Student: What surface does this nanobody cover on its target, thymidylate kinase?

Tutor: A mostly helical site with flanking loops, where charged side chains surround a hydrophobic patch. The target–binder complexes are computer models, and every outcome is a prediction drawn from them, not a measurement.

Student: The target sequence is: MSSGTGLFVTFEGGEGAGKSTQIRRLAESLRANGYDVLLTREPGGSSGAEAVRHVLLSGAAEAFGTRMEAILFAAARNDHVEEVIRPALAAQTVVLCDRFMDSSRVYQGVTGNLEAEFIETLQRVAVNGIVPDCTLILDLPATAGLERARRRGATADLGPDRYEKEELQTHEKRREAFLDIAAREPERCHVIDAMQAEETIATAIFAVVEHHLLPRETPTTAAGDAENRAEAAHE

The starting nanobody, numbered sequentially along its chain, is: QLQLVESGGGLVQAGGSMRLSCAASRNIGKLVVGWHRQAPGKQRELVAKIFLEDTSYADSVKGRFTISRDNTKNTVYLQMNSLKVEDTAVYYCAAYDEQLEEEYWGQGTQVTVSS

Co-folded model of the target and the binder:
């Protein structure tokens, strides 16, 4: 058991990176190792955040521009943080979240052409002091991600030589933006090579997350020393 | 939720032209939007795709079909020229939002090309 709080893990990456598969596999591995795990996603995960997701899906935000969209994502994030993530972390749960603040940096900031300072201010307010302990960036070249997506009906592709410049450039720009975030925040962010086999990726992810779970120190508390000492011996 | 409604299908003579419309319930300018078709006994196939200013086409329709978008009407079009009997299919409009990871399909519209 952790000494005071749970672990907040986020998954980021572009199209075809395999985030949902890897989140499920990590949850199974962590539960098999005795951890309490909460799976969640953004935008959504709390009743307020789901309401905002509905507004985003309706397209109403786009009528007012990319700036309004960024604010709505931040509002959803704040509700998700306060109603779901913070309480789960206080209950010593490992929270696995599909997309979080870094998605806003990439999708609204970089490829949405909003000022970085504006996006950073929104994220600071929205997360209200809750920052991921570990962010897994599932990375692969844009061409590989687009090829993996071609089996999803609506995003089916006509082959690699049929990408137009703008489509490929947009996906590479997003990829580069995630990698830039990882370079700036190397203690939080871990780039995972998503070109590997599914099980190899899952093993690498578990190793990274396990490192964040072991060996955790707590400040001593008078009320629980004996029981905390016994549970700390299991970590 | 995003709804997609196709229209404009029907019967046309080989060599003729037809325009399909896909009306969306919201702005789709940031989405990947495609036209797919399914001929009797065949698998569904992507025919044309639009994202931002980029368009792509299947080899079987390149030069004959044109996908376009009118964001003021939240509508994507498929202009089909020089139609052949083998273009007979149910045509579906589909859209994908990468950040929200949501996929949307219309109900389809029948196109029948008679010889």
């Amino acid at each position: 058991m952790s000494s005071g709080t749970g672990l907040f893990v986020t998954f980021e990456g572009g199209e075809g990176a395999g985030k949902s598969t890897q989140i499920r596999r990590l949850a199974e591995s962590l539960r098999a190792n005795g951890y309490d795990v909460l799976l969640t996603r953004e935008p959504g995960g709390s009743s307020g955040a789901e309401a905002v997701r509905h507004v985003l899906l309706s397209g109403a935000a786009e009528a007012f521009g990319t700036r309004m969209e960024a604010i709505l994502f931040a509002a959803a994030r704040n509700d998700h943080v306060e109603e779901v993530i913070r309480p789960a972390l206080a209950a010593q749960t490992v929270v696995l979240c599909d997309r979080f603040m870094d998605s806003s940096r990439v999708y609204q900031g970089v490829t949405g052409n909003l000022e970085a300072e504006f996006i950073e201010t929104l994220q600071r307010v929205a997360v209200n002091g809750i920052v991921p302990d570990c962010t897994l960036i599932l990375d692969l070249p844009a061409t590989a991600g687009l090829e993996r997506a071609r089996r999803r009906g609506a995003t089916a592709d006509l082959g690699p030589d049929r990408y137009e410049k703008e489509e490929l450039q947009t996906h590479e720009k997003r990829r580069e933006a995630f990698l830039d975030i990882a370079a700036r925040e190397p203690e939080r962010c871990h780039v995972i090579d998503a070109m590997q086999a599914e099980e190899t990726i899952a093993t690498a992810i578990f190793a990274v997350v396990e490192h964040h779970l072991l060996p955790r120190e707590t400040p001593t508390t008078a009320a629980g020393d004996a029981e905390n000492r016994a549970e700390a011996a299991h970590e | 939720q995003l709804q997609l409604v196709e229209s404009g299908g029907g019967l046309v003579q080989a060599g003729g032209s037809m325009r399909l419309s896909c009306a969306a319930s919201r702005n789709i300018g940031k989405l990947v939007v495609g036209w797919h078709r399914q001929a009797p006994g065949k698998q569904r196939e992507l025919v044309a795709k639009i994202f931002l200013e980029d368009t792509s086409y299947a080899d079987s329709v390149k030069g004959r079909f044109t996908i376009s978008r009118d964001n003021t009407k939240n509508t994507v079009y498929l202009q089909m020229n020089s139609l052949k009997v083998e273009d007979t299919a149910v045509y579906y409009c589909a859209a994908y939002d990468e950040q929200l990871e949501e996929e949307y399909w219309g109900q389809g519209t029948q196109v029948t090309v008679s010889s």

What happens with L52R+E53S+Q99A?

Tutor: In the binder's CDR2, Leu52 grazes target Glu166 and Glu53 rests against it. In CDR3, Gln99 lies against target Phe73 and Tyr107 and hydrogen-bonds to Gln108. This design scores below the start, which remains the working design. Its placement is uncertain, but alanine plausibly leaves glutamine's space unfilled.

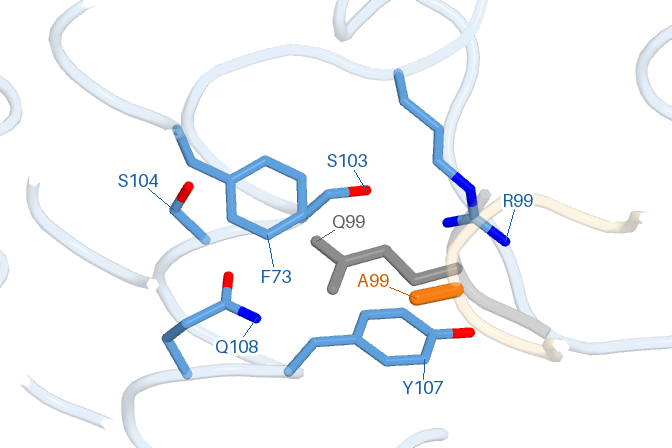
Q99A is overlaid on the earlier pose near target Phe73, Tyr107 and Gln108, with the old side chain gray, the new orange and target residues blue. Dashes in these pictures mark polar contacts in a single prediction; the description keeps to bonds found in a majority of the models.

Student: How about R26K+F51Y+E98I?

Tutor: Binder Arg26, in CDR1, pairs with target Glu62, and Phe51, in CDR2, touches target Glu167 and Thr170. CDR3's Glu98 forms a salt bridge with target Arg174 and hydrogen-bonds to Tyr107 and His171. The predicted effect is negative. No reliable arrangement emerges, though isoleucine's inability to make those polar bonds may contribute.

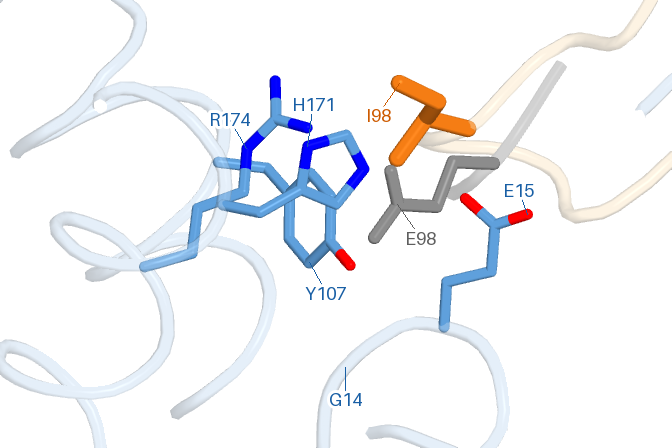
E98I is overlaid on the earlier pose beside target Tyr107, His171 and Arg174.

Student: And K30N+E98Y+E103Y?

Tutor: Besides Glu98, this replaces CDR1's Lys30, which pairs with target Glu62 and Glu69, and CDR3's Glu103, which hydrogen-bonds to the backbone of target Ala154. The design is inferior by the score. Its contacts are unclear; removing complementary charges from both loops is a possible cause.

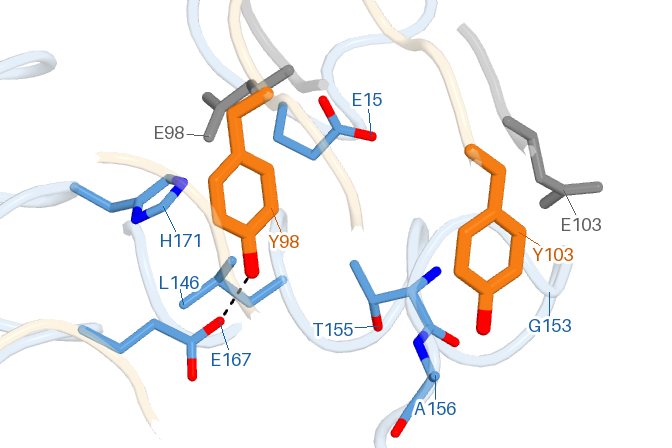
E98Y+E103Y appears with target Glu15, Thr155 and His171.

Student: What does K30R+E53G+Q99D do?

Tutor: It alters the binder's lysine beside target Glu62, its glutamate against target Glu166 and its glutamine bonded to target Gln108. It is predicted to be damaging, and the binder cannot be placed reliably. Arginine keeps the charge, so I suspect aspartate's charge near aromatic rings or glycine's flexibility.

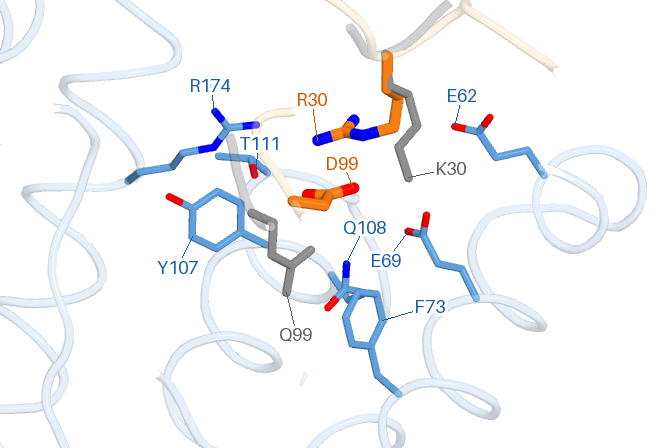
Q99D+K30R is overlaid on the earlier pose with target Glu62, Glu69, Phe73 and Gln108.

Student: What about R26E+K30R+Q99W?

Tutor: Binder Arg26 and Lys30 both pair with target Glu62, while binder Gln99 sits against target Phe73 and Tyr107. This scores below the working design. The geometry is unresolved, but glutamate could repel target Glu62, and tryptophan may be too bulky.

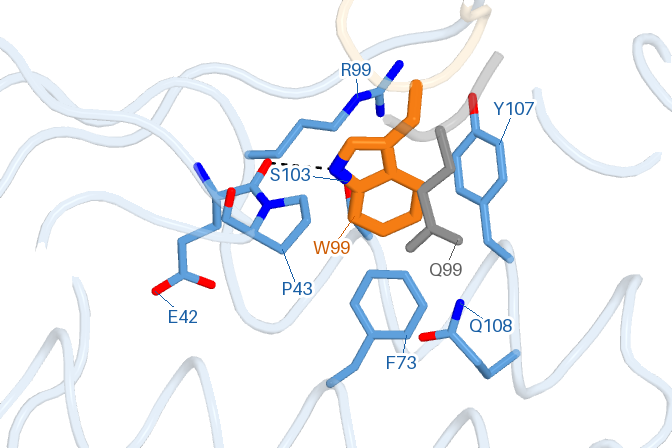
Q99W is shown among target Phe73, Tyr107 and Gln108.

Student: How does Y96R+E101Q fare?

Tutor: In CDR3, Tyr96 touches target Glu15 and Thr155. Binder Glu101 forms salt bridges with target Lys19 and Arg99, but sits near the target's negative Asp98. The pair is predicted to be advantageous and enters the working design.

Binder Arg96 now forms a salt bridge with target Glu15, while Gln101 hydrogen-bonds to target Lys19 and Asp98. A neutral amide probably suits these mixed charges because it both donates and accepts hydrogen bonds. Either swap could account for the gain, which comes despite binder Lys30 losing target Glu69.

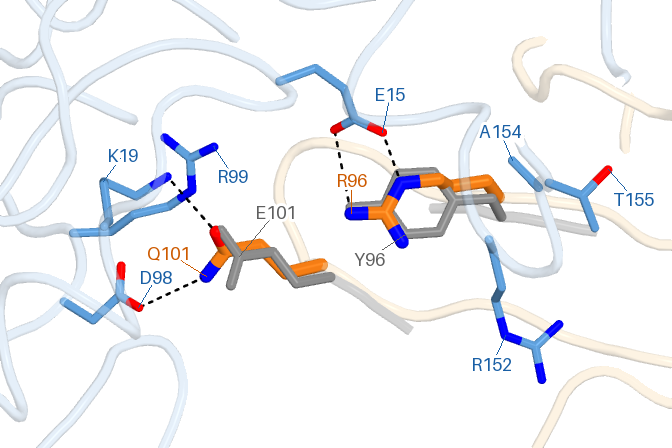
E101Q+Y96R appears with target Glu15, Lys19, Asp98 and Arg99.

Student: From there, what about E53K+Q99V?

Tutor: Binder Glu53 bonds through its backbone to target Glu166, and Gln99 still reaches target Gln108. The design scores far below the working design, with no dependable placement. Short, branched valine cannot reproduce glutamine's side-chain hydrogen bond, which may be part of the cost.

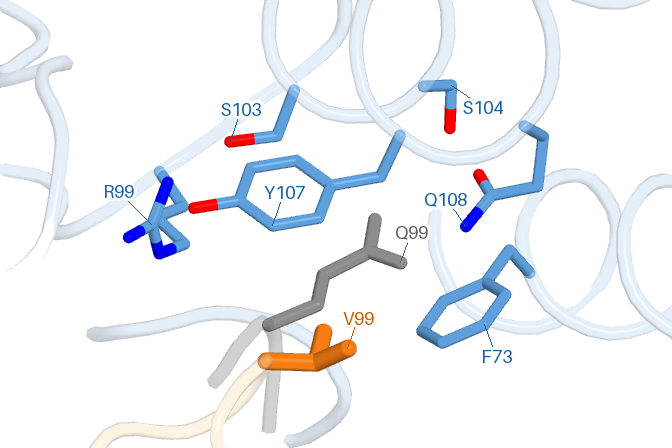
Q99V is drawn beside target Phe73, Tyr107 and Gln108.

Student: And N27Y+D54K+L100Q?

Tutor: CDR1's Asn27 brushes target Glu62, and CDR2's Asp54 bonds to the target backbone at Lys165 and Glu166. CDR3's Leu100 nestles among target Pro43, Leu56, Leu57 and Phe73. The swaps are predicted to be strongly deleterious. New contacts are uncertain, but polar glutamine probably suits that hydrophobic patch poorly, and lysine may forfeit aspartate's bonds.

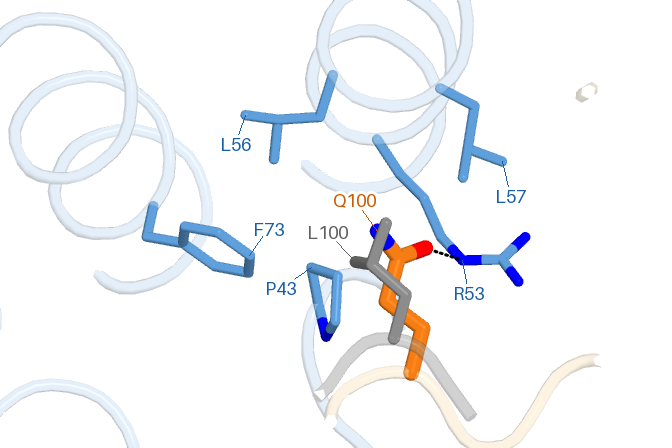
L100Q is shown with target Pro43, Leu56, Leu57 and Phe73.

Student: What comes of G29K+F51Y+L52P?

Tutor: CDR1's Gly29 has no lasting target contact. Binder Phe51 touches target Glu166, Glu167 and Thr170, and binder Leu52 also meets that Glu166. The predicted effect is negative. The new Tyr51 lies against target Tyr163 and Glu167, while binder Lys29 and Pro52 find no steady partner. Binder Asp54 loses its bonds to the target backbone, suggesting that CDR2 shifts, perhaps because proline constrains it.

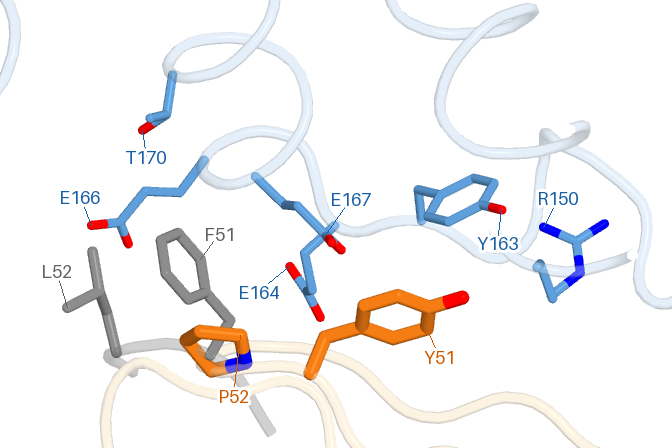
F51Y+L52P appears with target Tyr163, Glu166, Glu167 and Thr170.

Student: How about D54N+R96V+E98I?

Tutor: Binder Asp54 holds the target backbone, while Arg96 and Glu98 pair with target Glu15 and Arg174, respectively. This design is far inferior by the score. It yields no trustworthy arrangement, but hydrophobic side chains cannot keep those salt bridges, a likely penalty.

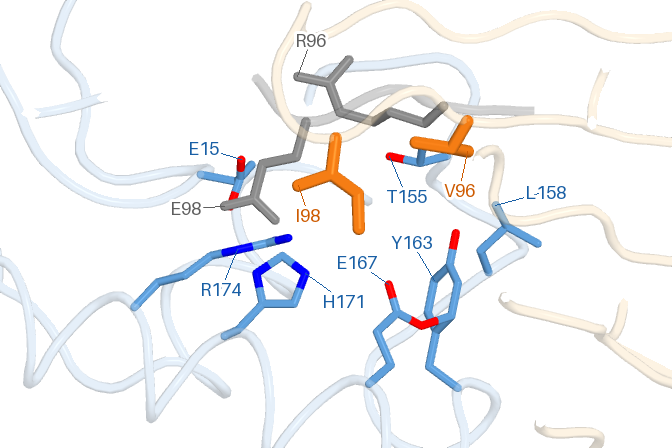
E98I+R96V is drawn with target Glu15, His171 and Arg174.

Student: What does I50K+F51H+Q99T do?

Tutor: CDR2's Ile50 makes no consistent target contact, Phe51 lies against target Glu167 and its neighbors, and binder Gln99 bonds to target Gln108. The predicted effect is strongly negative, and the placement is unclear. Threonine may be too short to replace glutamine, or lysine may disturb the nanobody's own packing.

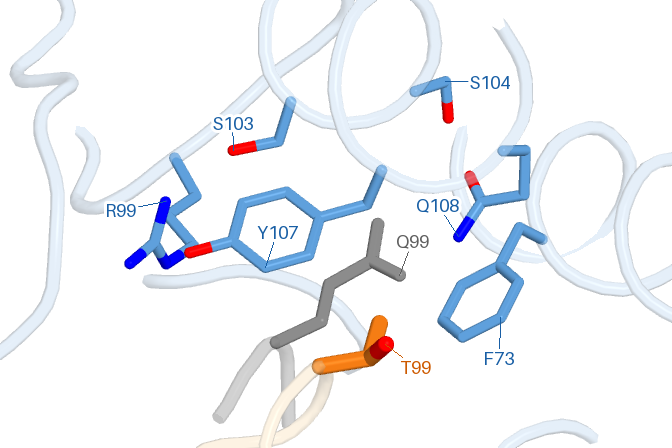
Q99T is shown near target Phe73, Tyr107 and Gln108.

Student: And V32I+R96Y+Q101E?

Tutor: CDR1's Val32 skims target Glu167, binder Arg96 pairs with target Glu15, and binder Gln101 bonds to target Lys19 and Asp98. This scores below the working design. Its contacts cannot be read reliably, but restoring the starting residues at 96 and 101 presumably gives up their replacements' benefit. Isoleucine's share is unknown.

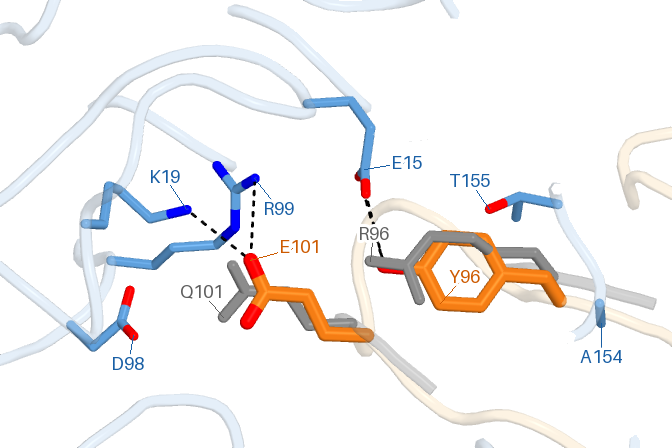
Q101E+R96Y appears beside target Glu15, Lys19, Asp98 and Arg99.

Student: What about R26H+K49Y+T55E?

Tutor: Binder Arg26 pairs with target Glu62. In CDR2, Lys49 forms a salt bridge with target Glu167 but sits near the target's positive Arg150, and Thr55 grazes target Glu164. The design is superior by the score and becomes the working design.

Binder Tyr49 lies against target Arg150 and Leu158 and hydrogen-bonds to Glu167, plausibly relieving repulsion while keeping a polar link. Binder His26 touches target Ser58 without the former salt bridge, and Glu55 only brushes target Lys165. Tyrosine looks the likeliest contributor, though no design isolates it.

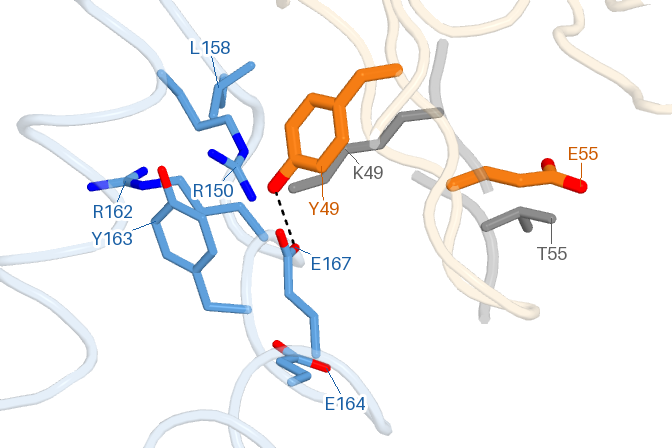
K49Y+T55E is drawn with target Arg150, Leu158, Glu164 and Glu167.

Student: How does H26R+L52N+D97L fare?

Tutor: Binder His26 touches target Ser58, binder Leu52 meets target Glu166, and CDR3's Asp97 has no stable partner on the target. The combination is predicted to be strongly beneficial and is carried forward.

Binder Arg26 regains target Glu62 and bonds to the backbone of target Leu57, a residue the new Leu97 also rests against. Binder Asn52 makes no steady contact, while binder Asn27 bonds to target Glu62 and Lys30 recovers target Glu69. Restored charge pairing and added hydrophobic contact may both contribute.

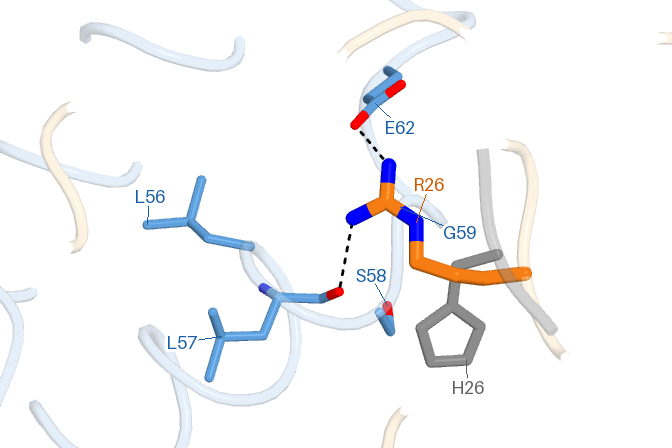
H26R is shown with target Leu57, Ser58 and Glu62.

Student: Which design is best overall?

Tutor: That one, which scores far above the start and has a confidently predicted interface. It carries K49Y+L52N+T55E+Y96R+D97L+E101Q, and its sequence is: QLQLVESGGGLVQAGGSMRLSCAASRNIGKLVVGWHRQAPGKQRELVAYIFNEDESYADSVKGRFTISRDNTKNTVYLQMNSLKVEDTAVYYCAARLEQLQEEYWGQGTQVTVSS

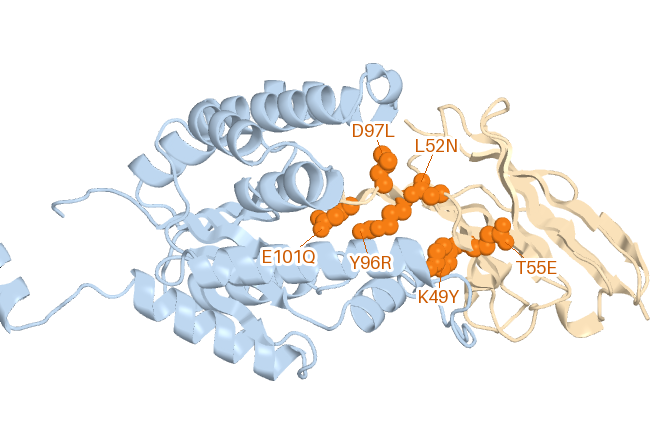
The whole final complex shows the target in pale blue and the binder in pale orange, with side chains that differ from the start as orange spheres.

Student: So what does this target want from a binder?

Tutor: The predictions favor a CDR3 matched to each local surface: positive Arg96 for target Glu15, negative Glu98 for target Arg150 and Arg174, and hydrophobic Leu97 and Leu100 around target Leu57. They favor neutral amides at binder 99, reaching target Gln108, and at 101, between target Lys19 and Asp98. Outside CDR3, they favor positive Arg26 and Lys30 facing target Glu62 and Glu69, and an aromatic hydrogen-bond donor, Tyr49, between target Arg150 and Glu167.

Because the swaps come in groups, these individual preferences are inferences. Still, every design replacing binder Asp54, Glu98, Gln99 or Leu100 scores below its working design. The predictions argue against removing those polar bonds, putting a polar side chain in the hydrophobic patch, or disturbing CDR2's hold on the target backbone.